# Side-chain swaps in a minibinder against an XRE family regulator

The target is an XRE family transcriptional regulator from Burkholderiales.

Target sequence: MKSSVITSPHQLTLELEPGLAERYRSLRDCIATGVYQRGLKRVAIDLDMAPSNLSVQLSEDPSRHFSVDSLERYLEATGDMTPLEYLISRFYAPDKRDAAMQEVKRLHQQLQQAMQQAGIV

Starting minibinder: MSETARRYDEILREVDRREIGDPELIEPLRRIGLEVKEKLGAEPEIMEDVVQFAAFQVFRNMRMGEFKDAREALEFFRRFAEEQARIRMREARR

Co-folded model of the target and the binder:
Amino acid sequence: MKSSVITSPHQLTLELEPGLAERYRSLRDCIATGVYQRGLKRVAIDLDMAPSNLSVQLSEDPSRHFSVDSLERYLEATGDMTPLEYLISRFYAPDKRDAAMQEVKRLHQQLQQAMQQAGIV
Amino acid sequence: MSETARRYDEILREVDRREIGDPELIEPLRRIGLEVKEKLGAEPEIMEDVVQFAAFQVFRNMRMGEFKDAREALEFFRRFAEEQARIRMREARR
């Protein structure tokens, strides 16, 4: 369930789930999962792309690519931050990853508190 | 035995007789998707998204070695599609 007009609660969730780097075989796998969960046809429209082209770009064929520009548009259109969280989980050392996760949670709490103090939420 | 259960059993028996690969699973998956749609009374728009997502999950998990055989893959597809369809149907009713 999502409403970008009233709230965007799931786009603002900064909690990193443990095991993201083990759950997905690649960044492309992570993106593909999100795309199919939301609807291939709808996401293809958001990306200004034919659904068949999007499907091929998200496949495991190493000769096909999903561009960084497409990823940026995907994040903007859907608010699905899982690909960014995957990259954080994958590329931080375990100590760095844990610290980064704690800092993300802290910043999220600070943002929520600021919004509540301002009467926005 | 319910009509839906009979139809699923028929599809599974056909798959067991055929040692089918990834492309040959598409037809059984479409048939199961239709059975799920009929069982739940789901709108075509919902089922199109659900079938695509469930099929993606089947082939992804198959490539990861999660299924012993095609029967397990088709049973996973059915369960996953039913779950996803129910979720989306609840959301559509508000």
């Amino acid at each position: 369930m999502k409403s970008s007009v009233i709230t965007s609660p799931h786009q603002l969730t900064l909690e990193l789930e443990p095991g993201l780097a083990e759950r997905y075989r690649s960044l492309r796998d992570c993106i593909a999962t999100g795309v199919y969960q939301r609807g291939l046809k709808r996401v293809a429209i958001d990306l200004d792309m034919a659904p068949s082209n999007l499907s091929v770009q998200l496949s495991e064929d190493p000769s096909r690519h999903f561009s960084v520009d497409s990823l940026e548009r995907y994040l903007e259109a859907t608010g699905d931050m899982t690909p960014l969280e995957y990259l954080i989980s994958r590329f931080y050392a375990p100590d760095k990853r844990d610290a980064a996760m704690q800092e993300v949670k802290r910043l999220h709490q600070q943002l929520q508190q600021a919004m509540q103090q301002a009467g926005i939420v | 035995m319910s009509e839906t259960a009979r139809r699923y059993d028929e599809i599974l028996r056909e798959v067991d007789r055929r040692e089918i690969g990834d492309p040959e699973l598409i037809e059984p998956l479409r048939r199961i998707g239709l059975e799920v749609k009929e069982k739940l009374g789901a709108e075509p728009e919902i089922m199109e998204d659900v079938v695509q997502f469930a099929a993606f999950q089947v082939f992804r998990n198959m490539r990861m070695g999660e299924f012993k055989d095609a029967r397990e893959a088709l049973e996973f597809f059915r369960r996953f599609a039913e779950e996803q369809a129910r979720i989306r149907m609840r959301e559509a009713r508000r």

Every structure and binding outcome here is a computer prediction, not a measurement.

## 1. Phe56Arg

Each mutant is compared with the reference, the best design so far, initially the starting minibinder. Phe56, on binder helix 3, rests against the target's Ala32, Thr33 and Tyr36. True or false: Phe56Arg is predicted to outperform the reference.

False, it falls far behind, and no reliable bound structure emerges. A charged side chain probably suits this largely nonpolar patch much less than a phenyl ring does.

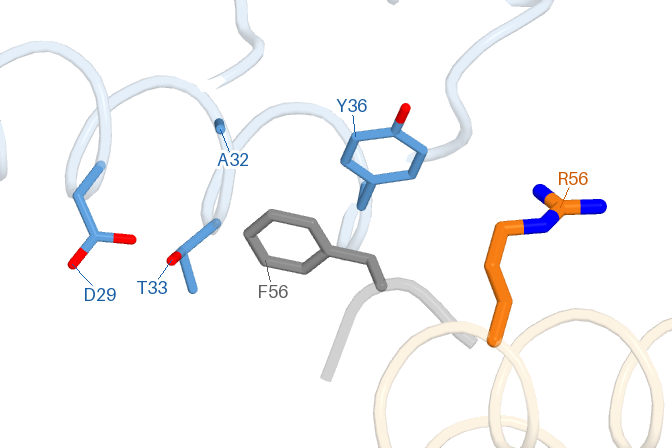
Phe56Arg is overlaid on the reference pose, with the old side chain gray, the new one orange, and target Asp29, Ala32, Thr33 and Tyr36 blue. Each close-up shows one of several predicted models, with close polar atoms joined by dashes; the discussion ignores those that don't recur across predictions.

## 2. Arg88Trp

Arg88, on binder helix 4, hydrogen-bonds to the backbone of target Gln37. What is the expected affinity change for Arg88Trp?

A decrease, and the binder's placement becomes uncertain. A bulky, rigid indole may be unable to reach the backbone as a flexible hydrogen-bond donor can.

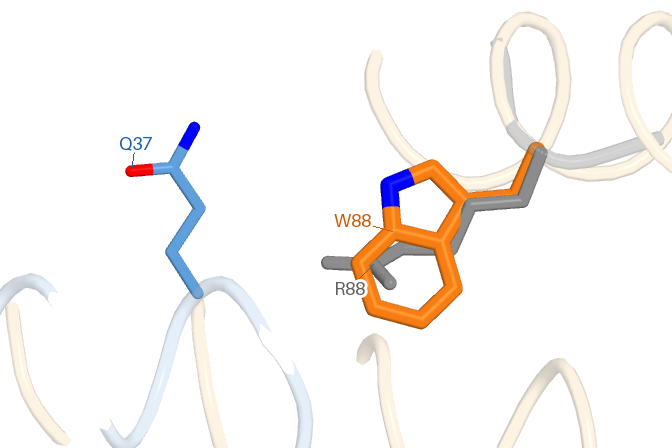
Arg88Trp is overlaid on the reference pose beside target Gln37.

## 3. Gln52Asp

Gln52, on binder helix 3, leans on target Tyr36. Would the modelled binding be better or worse after Gln52Asp?

Neither, it should be similar, so the reference stays. Asp52 still touches Tyr36, suggesting that a shorter polar side chain is enough here.

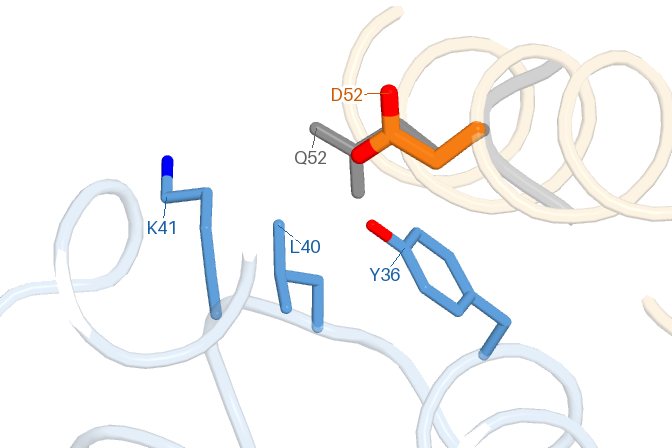
Gln52Asp is shown with target Tyr36, Leu40 and Lys41.

## 4. Phe53Ser

Phe53, on binder helix 3, lies against target Tyr36 and Gln37. Is the Phe53Ser mutant predicted to be a stronger binder than the reference?

No, weaker. The complex cannot be modelled with confidence, and serine is probably too small to cover the surface the ring covers.

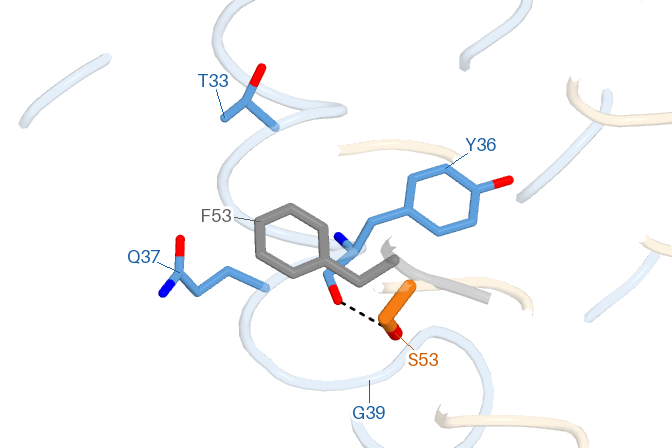
Phe53Ser is shown with target Thr33, Tyr36, Gln37 and Gly39.

## 5. Phe53Gln

Glutamine now replaces the same binder ring next to target Tyr36 and Gln37. True or false: Phe53Gln is expected to bind better than the reference.

False, it should underperform, and its position on the target is unresolved. Glutamine reaches farther than serine, but likely cannot stand in for a broad aromatic face.

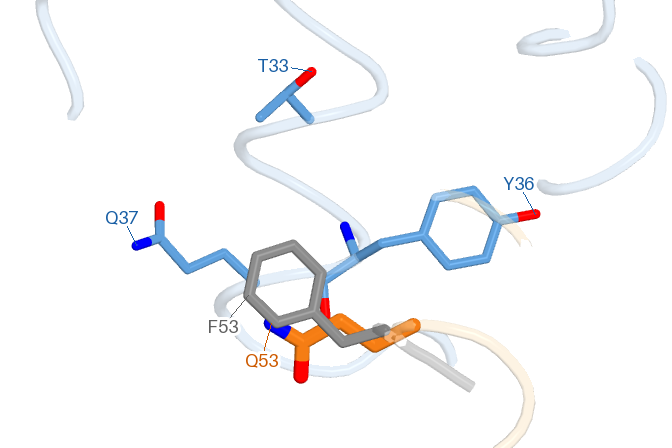
Phe53Gln appears beside target Thr33, Tyr36 and Gln37.

## 6. Phe53Met, Phe56Ser and Met64Tyr

On binder helix 3, Phe53 and Phe56 together cover target Ala32, Thr33, Tyr36 and Gln37, while Met64 touches target Arg25. What affinity change is expected from these three swaps?

A large decrease, with no dependable binding geometry. Losing both phenyl rings is a plausible cause, though the effects of the swaps cannot be separated.

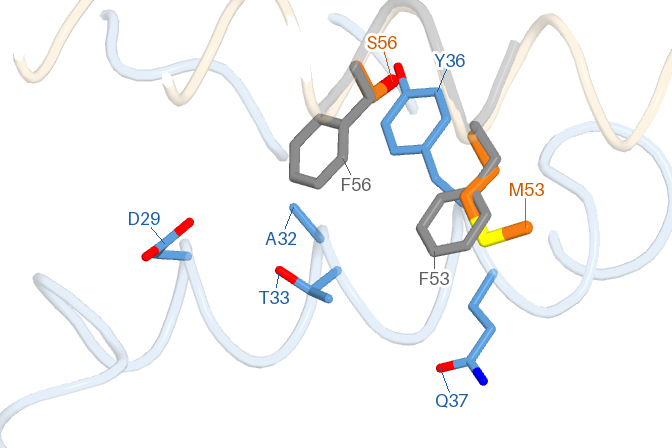
Phe56Ser and Phe53Met are overlaid on the reference pose near target Asp29, Ala32, Thr33, Tyr36 and Gln37.

## 7. Phe53Ile

This swap exchanges the binder ring that meets target Tyr36 and Gln37 for an aliphatic side chain. Is binding predicted to be better or worse after Phe53Ile?

Much worse, and the binder finds no convincing placement. Hydrophobicity alone seems insufficient: isoleucine branches close to the backbone and lacks phenylalanine's flat shape.

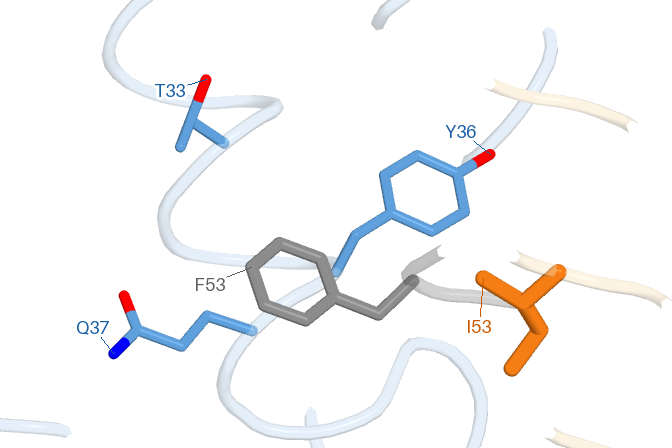
Phe53Ile is overlaid on the reference pose with target Thr33, Tyr36 and Gln37.

## 8. Glu48His, Arg63Leu and Arg88Pro

On binder helix 3, Glu48 grazes target Lys41 and Arg63 forms a salt bridge with target Glu60. Binder Arg88 bonds to the target's Gln37 backbone. Is this triple mutant a stronger predicted binder than the reference?

No, far weaker, with no trustworthy bound structure. Leucine cannot form a salt bridge, and proline may distort helix 4, but no single swap can be blamed.

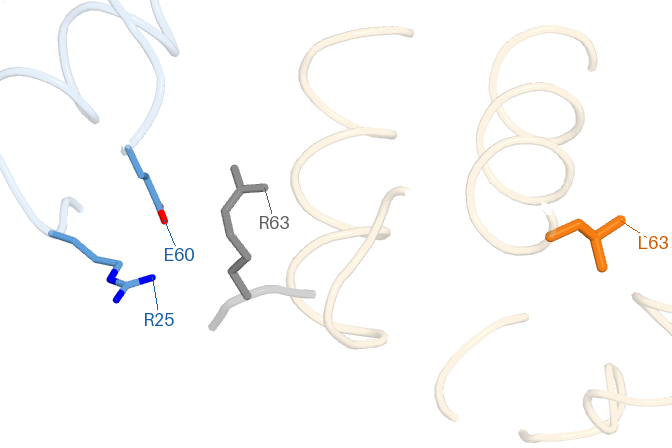
Arg63Leu is overlaid on the reference pose with target Arg25 and Glu60.

## 9. Arg88Lys

Lysine replaces the binder arginine that hydrogen-bonds to the backbone of target Gln37. True or false: Arg88Lys is computed to outperform the reference.

True, and this mutant becomes the reference. Lys88 keeps the hydrogen bond while the binder shifts, bringing its Arg18 against target Val56. The shift also puts like charges close together: binder Arg7 near target Lys41, and binder Glu19 near target Glu60. The shorter donor may let helix 1 settle against the target, outweighing those repulsions.

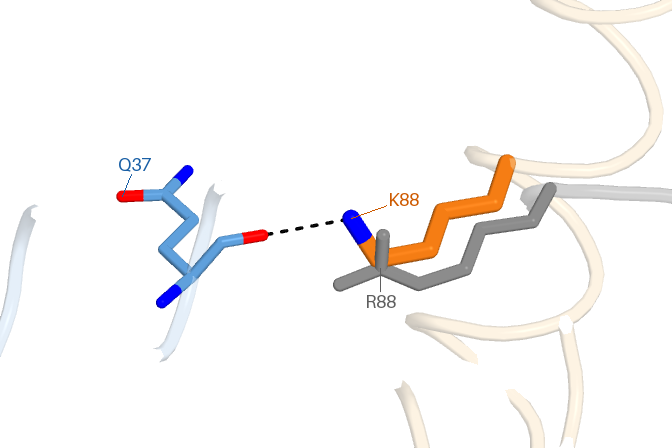
Arg88Lys is shown beside target Gln37.

## 10. Phe53Ser with Lys88 in place

In the new reference, binder Phe53 still contacts target Tyr36 and Gln37. What is the expected affinity change for Phe53Ser now?

A large decrease, and the binding geometry is again uncertain. The shifted interface apparently still depends on this ring.

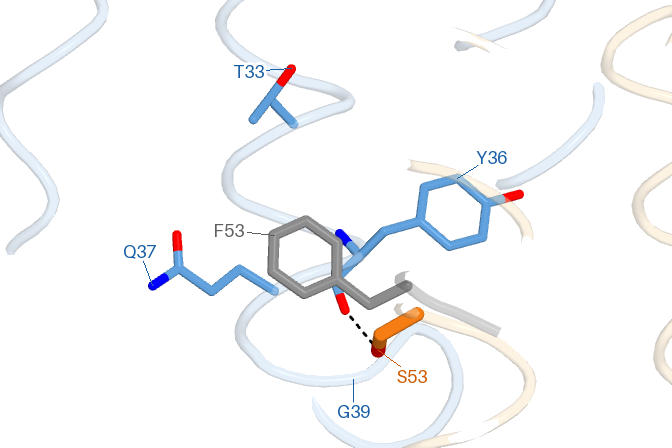
Phe53Ser appears among target Thr33, Tyr36, Gln37 and Gly39.

## 11. Arg18Leu, Phe53Tyr and Met64Glu

Arg18, on binder helix 1, hydrogen-bonds to target Ser55, touches Val56 and Ser59, and shares a backbone hydrogen bond with Glu60. Binder Phe53 meets target Tyr36 and Gln37, and binder Met64 meets target Arg25. Would predicted binding be better or worse after all three swaps?

Worse. Tyr53 keeps the ring's contacts and Glu64 gains a salt bridge with target Arg25, but the binder shifts and Leu18 has no lasting contact. Both like-charge pairings seen with Arg88Lys disappear too. Losing the helix 1 foothold may outweigh these gains, although no swap is isolated.

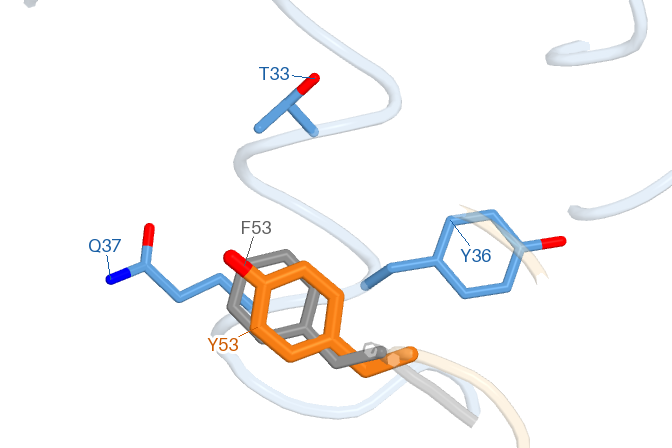
Phe53Tyr is shown with target Thr33, Tyr36 and Gln37.

## 12. Glu19His

Glu19, on binder helix 1, sits near the similarly charged target Glu60. Is the Glu19His mutant expected to be a stronger binder than the reference?

Yes, stronger, so the reference now carries His19 and Lys88. The binder shifts, and His19 rests against target Tyr36 and hydrogen-bonds to it. The gain probably comes from trading a repulsion for a ring that offers both surface contact and polar bonding.

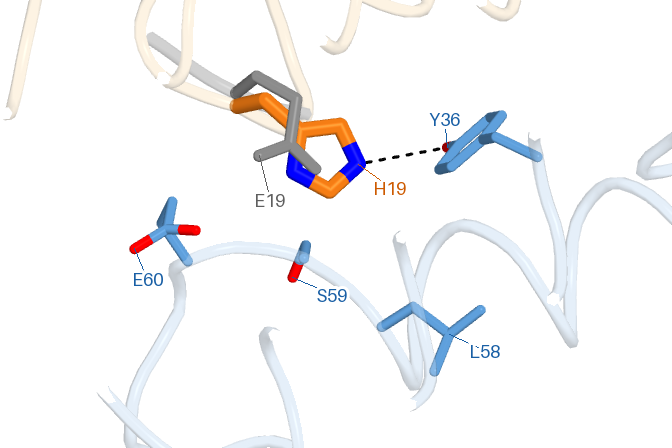
Glu19His is shown with target Tyr36, Leu58, Ser59 and Glu60.

## 13. Arg18Thr, Phe53Met and Arg63Lys

Binder Arg18 lies along target Ser55, Val56 and Ser59, with a backbone bond to Glu60. Binder Phe53 touches target Tyr36 and Gln37, and binder Arg63 pairs with target Glu60. True or false: this mutant is predicted to outperform the reference.

False, it does far worse. Thr18 retains only Ser59 and the backbone bond, Met53 touches the ring's former partners, and Lys63 keeps the salt bridge with less surface contact. Binder Asp49 gains a salt bridge to target Lys41, and binder Arg60 a hydrogen bond to target Thr33, but Lys88 lets go of the target backbone. Looser packing and that lost bond may contribute, without singling out any swap.

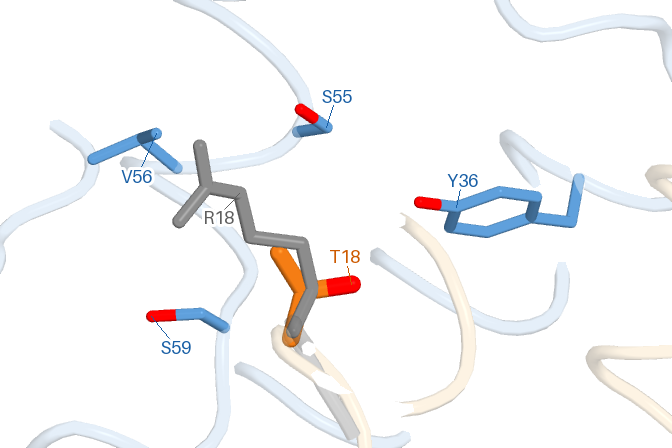
Arg18Thr is shown with target Tyr36, Ser55, Val56 and Ser59.

## 14. Asp49Gln

Asp49, on binder helix 3, only brushes target Gly39 and Arg42. What is the expected affinity change for Asp49Gln?

None to speak of, and the swap is not kept. Gln49 hydrogen-bonds to the backbone of target Gln37 and Arg38 and rests on Gly39. These bonds may merely repay the cost of taking polar groups out of water.

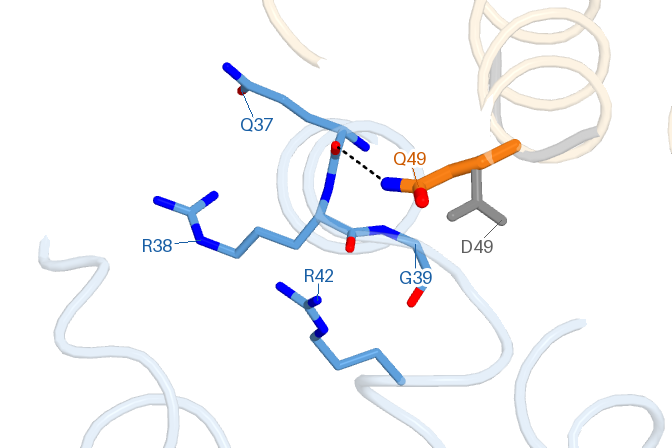
Asp49Gln is shown with target Gln37, Arg38, Gly39 and Arg42.

## 15. Asp49Leu

Leucine replaces the same binder aspartate at the edge of target Gly39 and Arg42. Is modelled binding better or worse after Asp49Leu?

Far worse, and no clear bound arrangement is found. Since glutamine is tolerated, the likely problem is a nonpolar group facing backbone atoms that need hydrogen-bond partners.

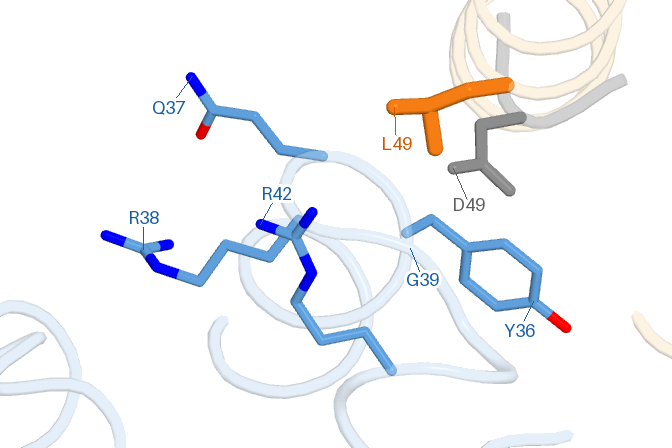
Asp49Leu appears with target Tyr36, Gln37, Arg38, Gly39 and Arg42.

## 16. Gln52Val

In the current reference, binder Gln52 touches both Tyr36 and Leu40 of the target. Is the Gln52Val mutant predicted to bind more strongly?

No, far more weakly. Val52 keeps Tyr36 but loses Leu40. Aspartate, also short, is tolerated in the starting design, so valine's branching, nonpolar character or poorer fit in a helix may matter more than its length.

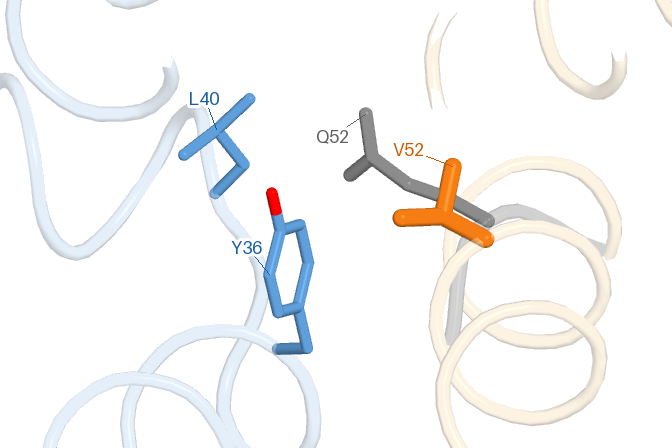
Gln52Val is shown with target Tyr36 and Leu40.

## 17. Arg18His, Phe53Gln and Arg60Tyr

Arg60, on binder helix 3, forms a salt bridge with target Asp29, hydrogen-bonds to the Arg23 backbone and touches Tyr24. Binder Arg18 meets target Ser55, Val56, Ser59 and Glu60, and binder Phe53 meets target Tyr36 and Gln37. True or false: this mutant is expected to outperform the reference.

False, it trails by a wide margin and cannot be placed reliably. Phe53Gln alone is unfavorable in the starting design, and the other swaps may add to the damage.

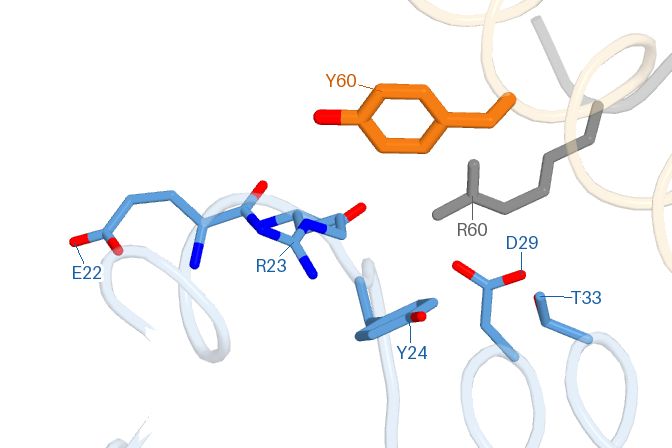
Arg60Tyr is overlaid on the reference pose near target Glu22, Arg23, Tyr24, Asp29 and Thr33.

## 18. Arg60Tyr

Here the only swap is at binder Arg60, the partner of target Arg23, Tyr24 and Asp29. What affinity change is expected for Arg60Tyr alone?

A large decrease, again without a credible complex. Tyrosine has no positive charge to offer Asp29, which suggests that arginine's charge and reach help anchor the binder.

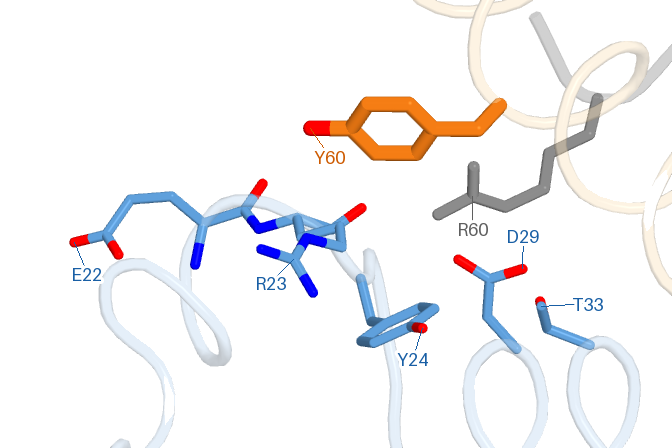
The lone Arg60Tyr swap is overlaid on the reference pose with target Glu22, Arg23, Tyr24, Asp29 and Thr33.

## 19. Arg18Asn, Gln57Met and Arg90Ala

Binder Arg18 contacts target Ser55, Val56 and Ser59 and the Glu60 backbone. Gln57, on binder helix 3, skims target Thr33, while Arg90, on binder helix 4, makes no consistent target contact. Would predicted binding be better or worse after these swaps?

Better, and all three are kept. Asn18 gives up Val56 but hydrogen-bonds to Ser55, retaining Ser59 and the backbone bond. Met57 still only skims Thr33, and Ala90 remains uninvolved. Asparagine's compact amide is a plausible source of the gain, but the other swaps could act through helix stability, so none can take the credit alone.

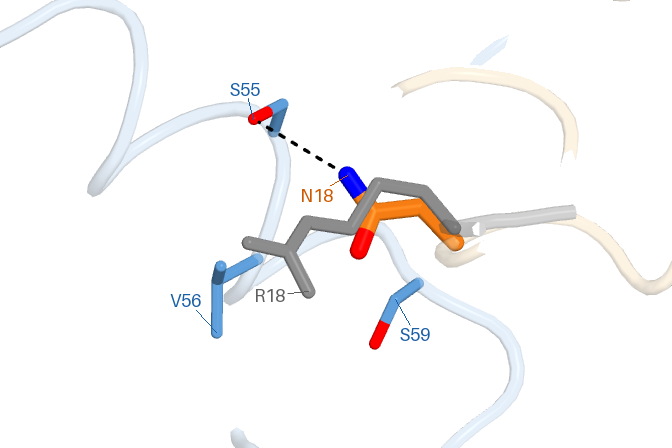
Arg18Asn is shown with target Ser55, Val56 and Ser59.

## What this target wants from a binder

The best design overall carries Arg18Asn, Glu19His, Gln57Met, Arg88Lys and Arg90Ala, and is predicted to bind far better than the starting minibinder.

Its sequence: MSETARRYDEILREVDRNHIGDPELIEPLRRIGLEVKEKLGAEPEIMEDVVQFAAFMVFRNMRMGEFKDAREALEFFRRFAEEQARIKMAEARR

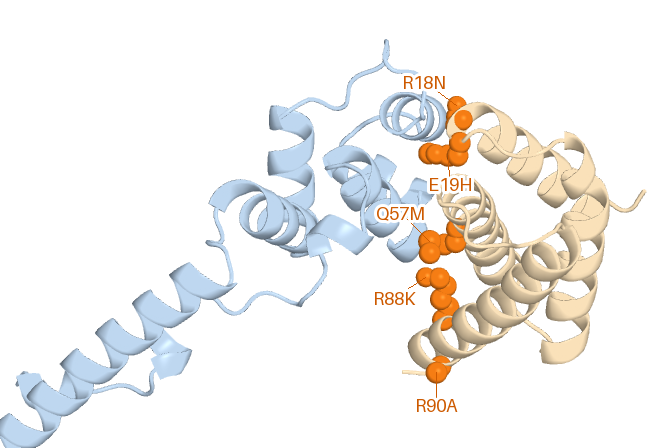
The whole final complex shows the target in pale blue and the binder in pale orange, with side chains that differ from the start as orange spheres.

The predictions favor an aromatic center on binder helix 3, with Phe53 and Phe56 covering the target helix around Thr33, Tyr36 and Gln37. Beside it, they favor arginines at binder positions 60 and 63, paired with target Asp29 and Glu60, though only Arg60 is tested alone. Binder Met64 lies against target Arg25. At binder position 88, a flexible donor suits the target's Gln37 backbone, with lysine ahead of arginine.

On binder helix 1, the favored residues are polar: His19 bonds to target Tyr36, while Glu14 and Asn18 bond to target Ser55. Ile20, in the following binder loop, rests on target Glu60. Binder positions 49 and 52 each accept aspartate or glutamine in the designs tested.

The predictions argue against nonaromatic replacements for either central phenylalanine, leucine at 49, valine at 52, tyrosine at 60, tryptophan at 88, and a negative charge at binder position 19 facing target Glu60.